Shaping an antibody against a KTSC domain

This site mixes acidic and basic side chains, which are costly to pull out of water, with aromatic and aliphatic ones, and a binder has to accommodate them together. The target is a KTSC domain-containing protein from unclassified Betaproteobacteria, and the binder is an antibody Fv. All structures and binding effects here are computed predictions, so experiments might show something different.

Target sequence: MERKRVNSSKLRSVGYDEKTRTLEIEMSNGQVFQYSGVYPEVYRRFMAAPNPTTFFDDKIADEYAAKRV

Starting design: VH: QVQLVESGGGVVRPGRSLRLSCAASGFILNEINMNWVRQAPGKGLEWVAYINWLGDPIYYRDSVKGRFTISRDDSKNTLYLQMNSLRTEDTAVYYCARSQRSAVGGPSGRIMLGVWGLGTTVTVSS VL: DIVMTQSPLSLSVTPGEPASISCRSSQSLLNIFGYSKLDWYLQKPGHSPQLLIYLASNRASGVPDRFSGSGSGTEYTLKISRVEAEDVGVYYCMQSLQKPLTFGQGTKLEIK

Folding the sequences together gives this model.
């Protein structure tokens, strides 16, 4: 999955596959997580967020089913 | 001040419907996750329903699926619970509750039931 | 569903003495980042529930430091170091790891 870099000390890059509704997040420590059932609007707001770290912690981390890849 | 006020409770016969409202003041409901929780007379707390800040995902406890519908109208700063096909076991005080940002920081997630409303009483009896 | 079990279900305490309430879950409450998704609530007589402790050990705003929470995984404890008259009510633990959110049965605290 192609990922775009984000301006965050904690998050390195974020990718999204609209067909599968899968959000993929690379952490600065190299861990990669995939989040299921993420609507495209969540991804669009995430990529537009002034603080990607806060958005992730507040709206993603605990909301969607996640797996480490 | 941050406040949640429920309304729409009452006494109804089984099989009837009620619509509960939860009016938010002191904050804007948009971007806030919301829940309904109920408490039968003399009993403990029981979670009922959840709605995400975008309106989806939505979750229900199994015993109300297909009968209850949670919804939100962010332009009116109000949360709703449409309760159809009411049963005597639905008798309870109904609270709305909002999520709250954790002061811990990091991926701990939100506090799911950070601020609670005053409650509205629903009585279902023949 | 995650079953939450509190003990004791009723507690009678002399003012100024400590109280302890335990909460056990049927499975671990740790999220994938290692946070314990366990909150404590107090419902005073005639009032709505109020948040007391979040993430097992963090006091909510305005909660006195005589309240403390501890535990991880499947076992959690709420302690009150010196019970006061205003602490009367029903205490609930709740897991927020997954839906449905589930509460313990409640522990009624009374003053002797």
């Amino acid at each position: 999955m192609e990922r775009k870099r984000v301006n965050s000390s904690k998050l390195r890059s974020v990718g999204y596959d609209e067909k599968t509704r899968t959000l993929e997040i690379e952490m600065s420590n190299g861990q990669v997580f995939q989040y299921s059932g993420v609507y495209p609007e969540v991804y669009r707001r995430f990529m537009a967020a002034p603080n990607p770290t806060t958005f992730f912690d507040d709206k993603i981390a605990d909301e969607y089913a996640a797996k480490r890849v | 001040q941050v406040q949640l006020v429920e309304s729409g409770g009452g006494v109804v016969r089984p099989g009837r419907s009620l619509r509960l409202s939860c009016a938010a003041s002191g904050f804007i409901l948009n971007e806030i996750n919301m829940n309904w929780v109920r408490q039968a007379p003399g009993k403990g707390l029981e979670w009922v329903a959840y709605i995400n800040w975008l309106g989806d995902p939505i979750y229900y406890r199994d015993s109300v699926k297909g009968r209850f519908t949670i919804s939100r109208d962010d332009s009116k700063n109000t949360l709703y619970l449409q309760m159809n096909s009411l049963r005597t076991e639905d008798t309870a005080v109904y609270y709305c509750a909002r999520s709250q940002r954790s002061a811990v920081g990091g991926p701990s997630g939100r506090i799911m039931l950070g601020v609670w409303g005053l409650g509205t009483t629903v009585t279902v009896s023949s | 569903d995650i079953v939450m079990t509190q003990s004791p279900l009723s507690l009678s305490v002399t003012p100024g003495e400590p109280a302890s309430i335990s909460c056990r879950s049927s499975q671990s409450l740790l999220n994938i980042f290692g946070y314990s998704k366990l909150d404590w609530y107090l419902q005073k007589p005639g009032h709505s529930p109020q948040l007391l402790i979040y993430l097992a050990s963090n006091r909510a705003s305005g909660v006195p430091d005589r309240f403390s929470g501890s535990g991880s995984g499947t076992e959690y404890t709420l302690k009150i170091s010196r019970v006061e008259a205003e602490d009367v009510g029903v205490y609930y633990c709740m897991q927020s790891l997954q839906k449905p959110l589930t509460f313990g049965q409640g522990t009624k605290l009374e003053i002797k």

H: and L: mark the antibody's heavy and light chains, each numbered sequentially, and residues without a prefix belong to the target. At the start, CDR-H2 meets Y39, E41, R45, K59 and E63, CDR-H3 reaches D58, and CDR-L1 rests against F33 and F56. Each round mutates the parent sequence, meaning the best design so far, and only improvements are carried forward.

1. Would you regret ordering H:E31Y + H:N52H + H:R101Y? Probably, as predicted binding gets far worse. In the parent sequence, H:E31 forms a salt bridge with K59, H:N52 hydrogen-bonds to E63, and H:R101 pairs with D58. The mutant cannot be placed reliably on the target, so its contacts are unknown. Lost charge pairing is a plausible cause, but no single mutation can be blamed.

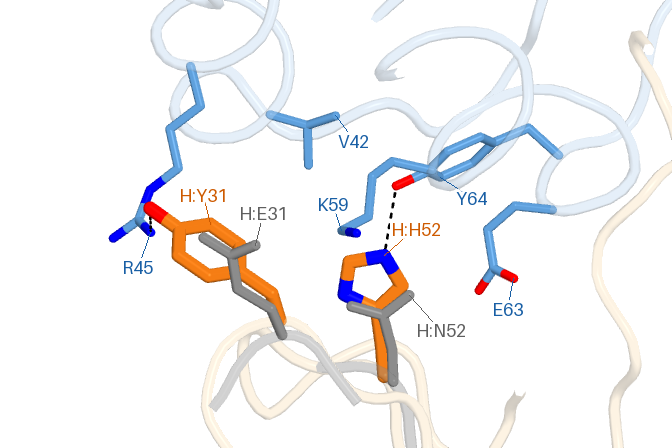
H:E31Y and H:N52H with V42, R45, K59, E63 and Y64, showing old side chains in gray, new ones in orange and target residues in blue. In every panel, a dashed line is a polar contact in that particular model; the description keeps to bonds found in a majority of the models.

2. If you tried H:P107W + H:G109S + H:R110V, what would you anticipate? A decline in predicted binding. The tryptophan settles against K10 and M27, and the serine hydrogen-bonds to D62, but valine gives up the arginine's salt bridge, hydrogen bond and packing at D58. The gains apparently fail to cover the costs, though the three effects cannot be separated.

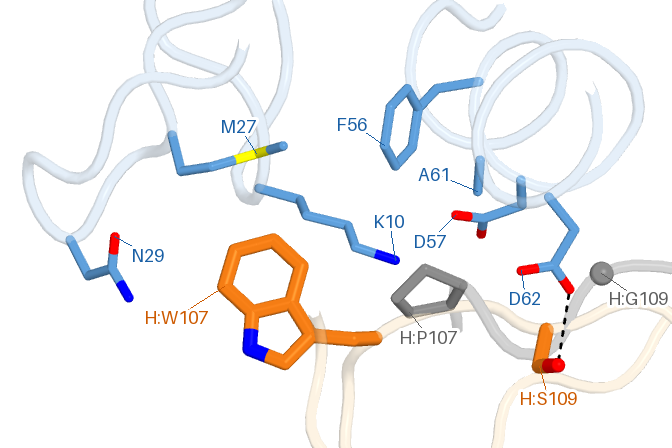
H:P107W and H:G109S with target residues including K10, M27 and D62.

3. Is the H:P107I version a better binder than the parent sequence? No, they are predicted to be on par. Proline and isoleucine both only skim the target near K10 and D57, which may explain the indifference. Elsewhere, H:R101 gains contact with T54 while H:E31 loses its salt bridge to K59.

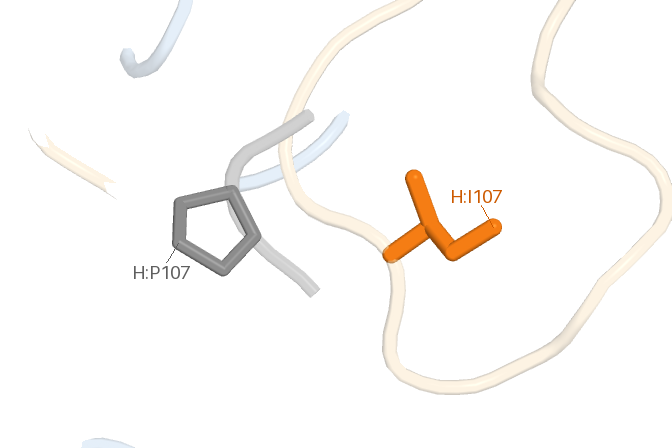
H:P107I, with the old binder laid onto the new pose and no target residue close enough to draw.

4. What consequence does H:L54Q have for binding? Predicted binding becomes much weaker. Leucine lies against E41, whereas glutamine hydrogen-bonds to it. An amide must shed water to make such a bond, so the exchange may return less than nonpolar packing does.

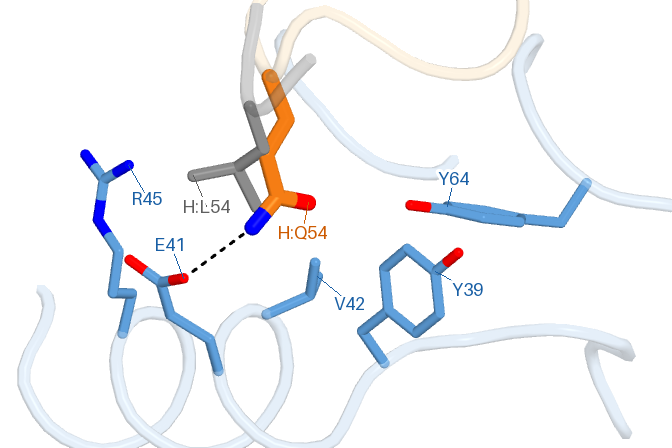
H:L54Q with Y39, E41, V42, R45 and Y64.

5. Is H:P57L a mutation you would regret ordering? No, it improves predicted binding and joins the parent sequence. Proline only grazes E63, while leucine reaches from CDR-H2 to press against E63 and Y64. Nearby, H:D56 moves its hydrogen bond from Y39 to Y64. The added packing seems to outweigh the hydrogen bonds lost at H:E31 and H:N52.

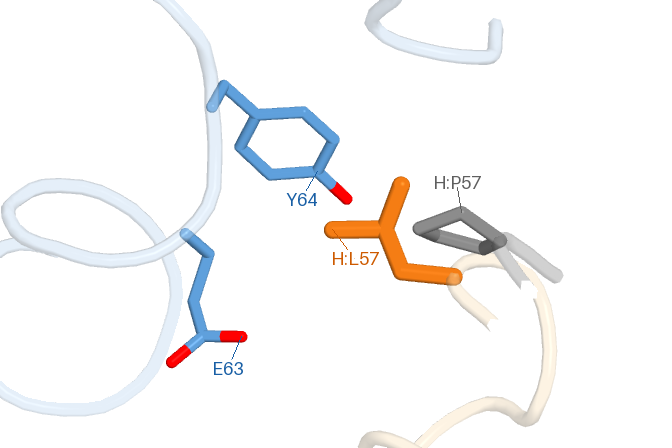
H:P57L with E63 and Y64.

6. What outcome would you expect from H:I111L? Modelled binding declines. This CDR-H3 isoleucine has no stable contact with the target, and leucine merely brushes D62 and E63. The neighbouring H:R110 shifts its salt bridge from E63 to D58 and loses its hydrogen bond to the D58 backbone. Altered branching may reposition the loop, but the contacts do not clearly explain the loss.

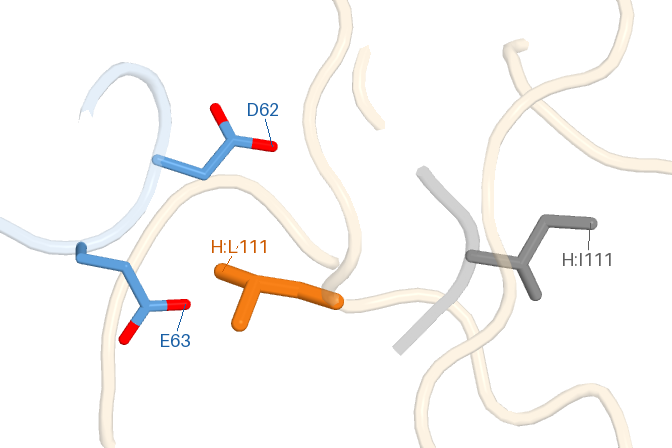
H:I111L with D62 and E63, the old binder superimposed on the new pose.

7. Your supervisor asks you to check L:F33Y: does it beat the parent sequence? Yes, it is the better binder in the prediction, and it is kept. The CDR-L1 ring still sits against the target's F33 and F56 and now meets A61 too. Tyrosine also hydrogen-bonds to Y35 and the A61 backbone. The gain probably comes from giving the hydroxyl partners while preserving aromatic packing.

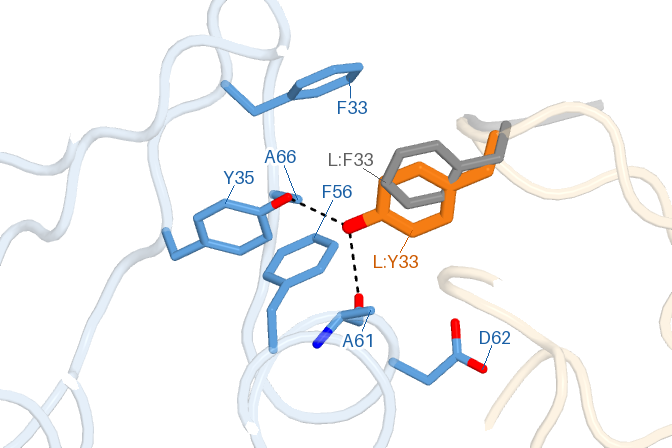
L:F33Y with the target's F33, Y35, F56, A61, D62 and A66.

8. What does L:G34D do to binding? Essentially nothing, according to the prediction. Neither glycine nor aspartate makes lasting contact with the target. Although it adjoins L:Y33, the added charge presumably stays in water.

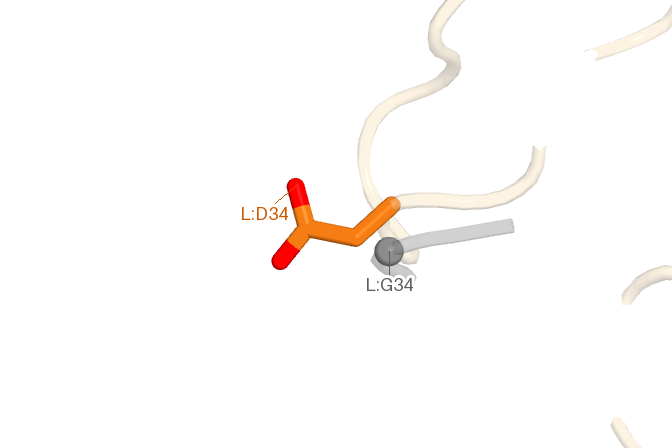
L:G34D, with no target residue near enough to show.

9. Would ordering H:N33R be cause for regret? Not really, as predicted binding is about unchanged. The CDR-H1 asparagine hardly reaches D58 and E63, whereas arginine hydrogen-bonds to the D58 backbone and forms a salt bridge with E63. The cost of desolvating and immobilising a long, charged side chain may cancel these gains. The parent sequence keeps asparagine.

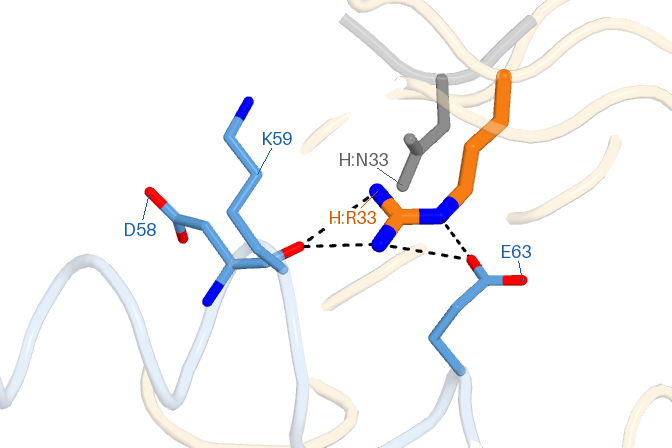
H:N33R with D58, K59 and E63.

10. If you tried L:Y33G, what would you expect? A steep decline in computed binding. Glycine loses the ring's contacts with F33, F56 and A61, along with the hydrogen bonds to Y35 and A61. A new salt bridge between L:K99 and E63 does not compensate, suggesting that the aromatic ring is a main anchor.

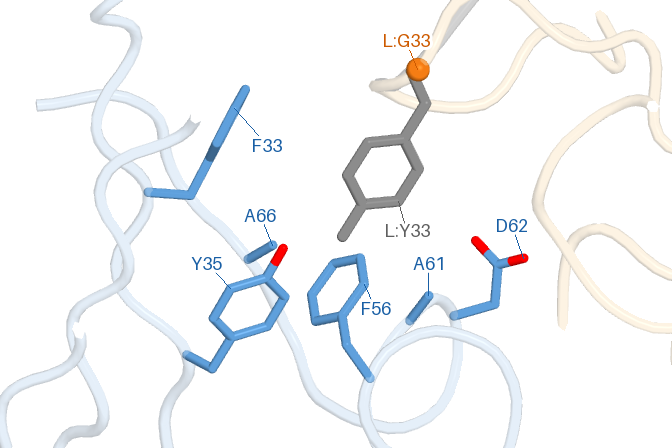
L:Y33G with the target's F33, Y35, F56, A61, D62 and A66.

11. Does H:L54F + H:G109S + H:R110S make a better binder than the parent sequence? Yes, it is predicted to, and all three mutations are carried forward. Leucine rests on E41, while phenylalanine spreads across Y39, E41, V42 and R45. Beside it, H:W53 gains contact with V42 and a hydrogen bond to the K59 backbone. Both serines touch the target only lightly, and the arginine's bonds to D58 and E63 disappear, though H:N33 now hydrogen-bonds to E63. Broader aromatic packing is an attractive explanation, but no variant isolates it.

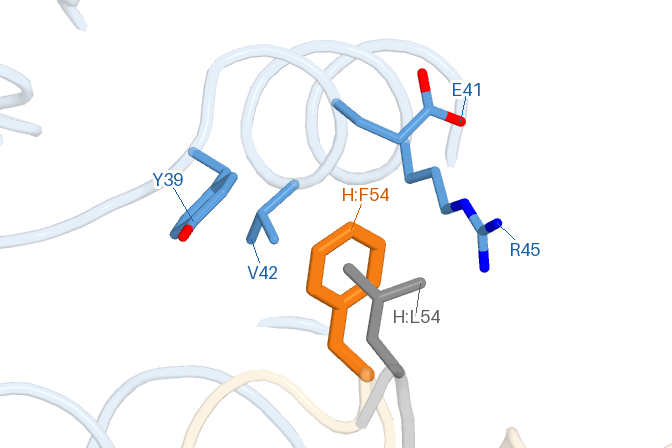
H:L54F with Y39, E41, V42 and R45.

12. What consequence does L:I32Y have? Modelled binding becomes much weaker. Isoleucine fits against the target's strand residues F33, K67 and R68, while tyrosine lies on A66 instead. The adjacent L:Y33 also loses its hydrogen bond to A61. The larger ring probably fits this spot poorly and disturbs its neighbour.

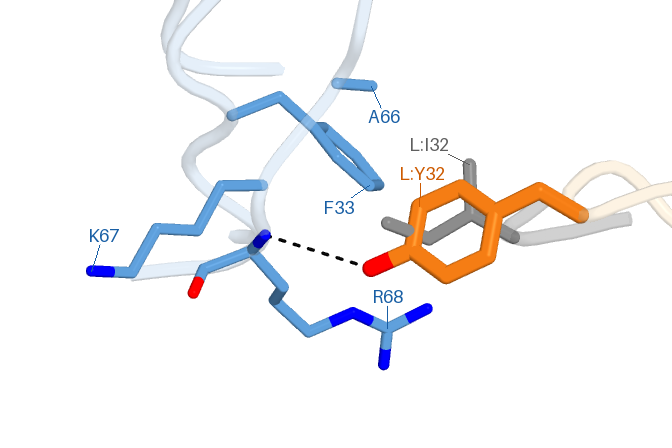
L:I32Y with the target's F33, A66, K67 and R68.

13. Would you regret ordering H:W53Q + H:P107Y + L:K37H? Probably, since predicted binding falls sharply. Glutamine still leans on K59 but lacks tryptophan's reach to V42, R45 and F55 and its hydrogen bond to the K59 backbone. Tyrosine gives up the contact that proline now makes with F56, and histidine loses lysine's salt bridge to D62. Any of these losses could contribute.

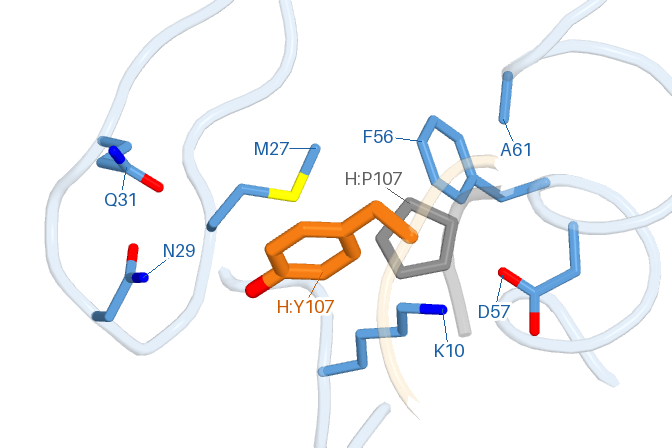
H:P107Y with target residues including K10, M27, F56 and D57.

14. What would you anticipate from H:F54P + H:R101G + H:S108M? A large drop in predicted binding. Proline retains only a glancing contact with V42, and H:W53 loses some of its hold. Glycine removes the arginine's salt bridge to D58 and contact with T54, while methionine trades a hydrogen bond to D62 for packing against A61 and D62. Uncovering the patch around E41 is a likely cost, consistent with round 4, but the blame cannot be apportioned.

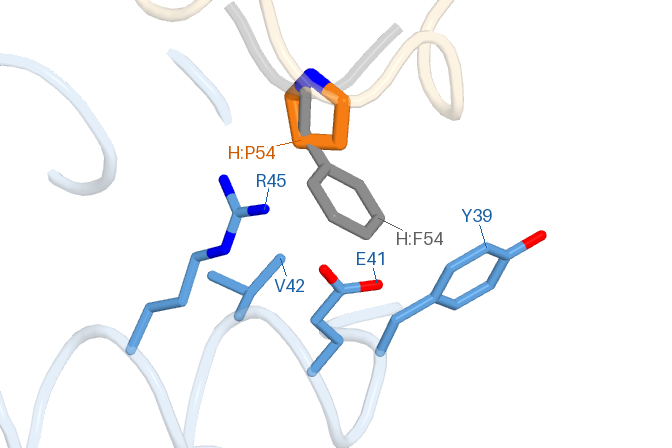
H:F54P with Y39, E41, V42 and R45.

15. Is the H:E31K version a better binder than the parent sequence? No, it is predicted to be a poorer one. The backbone hydrogen bond from this CDR-H1 position to K59 survives, but the salt bridge does not. Because that bridge also vanishes in round 3 with no net penalty, placing a positive charge near K59 may be part of the cost.

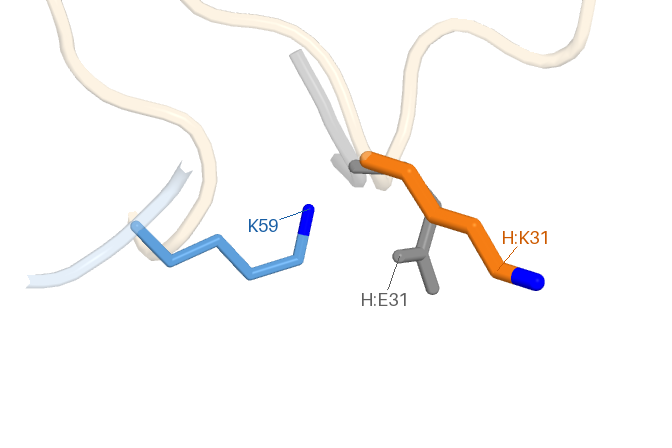
H:E31K with K59.

16. How does H:S109T affect binding? Computed binding becomes weaker. Serine just grazes D57, and threonine holds no stable contact. Across the interface, L:I32 loses contact with K67 and L:Y33 with F56. The branched side chain might shift CDR-H3 and the seating of the light chain, but its own contacts explain little.

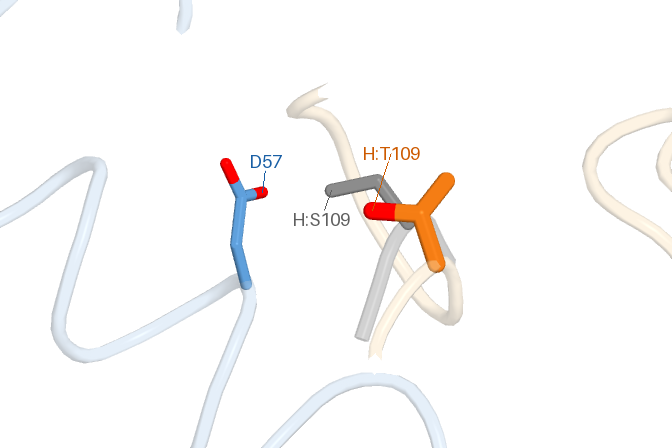
H:S109T with D57.

17. Is H:N52S + H:I111L + L:G34D an order you would regret? Not really, as predicted binding stays about level, and the parent sequence stands. The serine and aspartate make no sustained contact, while leucine now lies against D62. H:R101 loses its salt bridge to D58 as H:S102 gains hydrogen bonds there. H:I111L is unfavourable alone in round 6, so its effect seems to depend on the surrounding sequence.

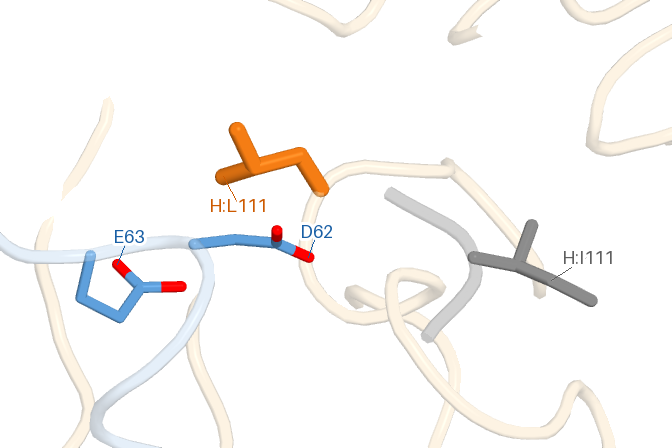
H:I111L with D62 and E63, the old binder overlaid on the new pose.

18. If you tried H:N52W + H:L57H + H:G105D, what would you anticipate? A decline in modelled binding. Tryptophan and histidine both press against E63 and Y64, and histidine hydrogen-bonds to E63, but the bonds from H:N33 to E63 and H:D56 to Y64 are lost. Aspartate drops glycine's faint contacts with K10 and D57. The rings may disrupt a useful polar network, or the new charge may be unwelcome near D57.

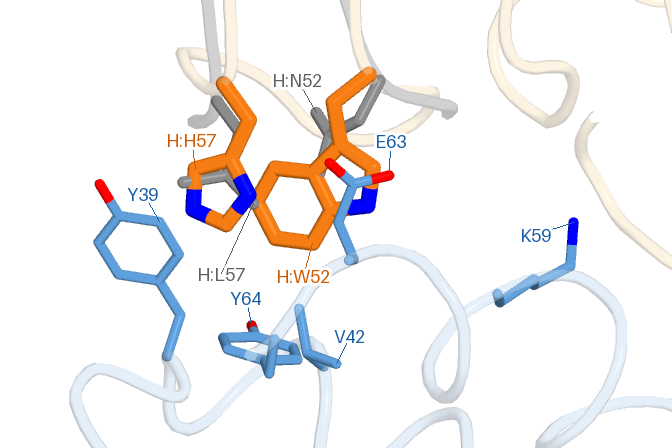
H:N52W and H:L57H with Y39, V42, K59, E63 and Y64.

The best design overall comes from round 11 and carries H:L54F + H:P57L + H:G109S + H:R110S + L:F33Y. It is predicted to bind far better than the start, and its interface is modelled with confidence.

Final design: VH: QVQLVESGGGVVRPGRSLRLSCAASGFILNEINMNWVRQAPGKGLEWVAYINWFGDLIYYRDSVKGRFTISRDDSKNTLYLQMNSLRTEDTAVYYCARSQRSAVGGPSSSIMLGVWGLGTTVTVSS VL: DIVMTQSPLSLSVTPGEPASISCRSSQSLLNIYGYSKLDWYLQKPGHSPQLLIYLASNRASGVPDRFSGSGSGTEYTLKISRVEAEDVGVYYCMQSLQKPLTFGQGTKLEIK

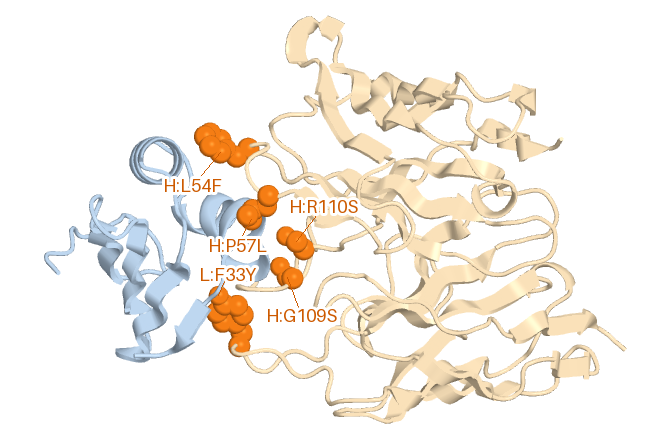
The whole final complex, with the target in pale blue, the binder in pale orange and side chains that differ from the start as orange spheres.

The predictions favour a binder that covers two patches with nonpolar side chains. On the patch around F33 and F56, they favour an aromatic ring at L:33, best of those tried a tyrosine that also bonds to Y35 and A61, with isoleucine beside it at L:32. Across Y39, E41, V42, R45 and Y64, they favour hydrophobic CDR-H2 residues: H:W53, H:F54 and H:L57. The leucine is supported by a single mutation, while the evidence for the two rings comes from combinations.

Around these patches, the favoured design matches charges, pairing H:E31 with K59, H:R101 with D58 and L:K37 with D62, and offers E63 neutral hydrogen bonds from H:N33 and H:Y50. Serines suffice at H:109 and H:110.

The predictions argue against removing the ring at L:33, putting tyrosine at L:32 or glutamine at H:54, reversing the charge at H:31, and adding a branch at H:109. A new hydrogen bond or salt bridge does not by itself promise better predicted binding here, and it looks most useful when the packing around it stays intact.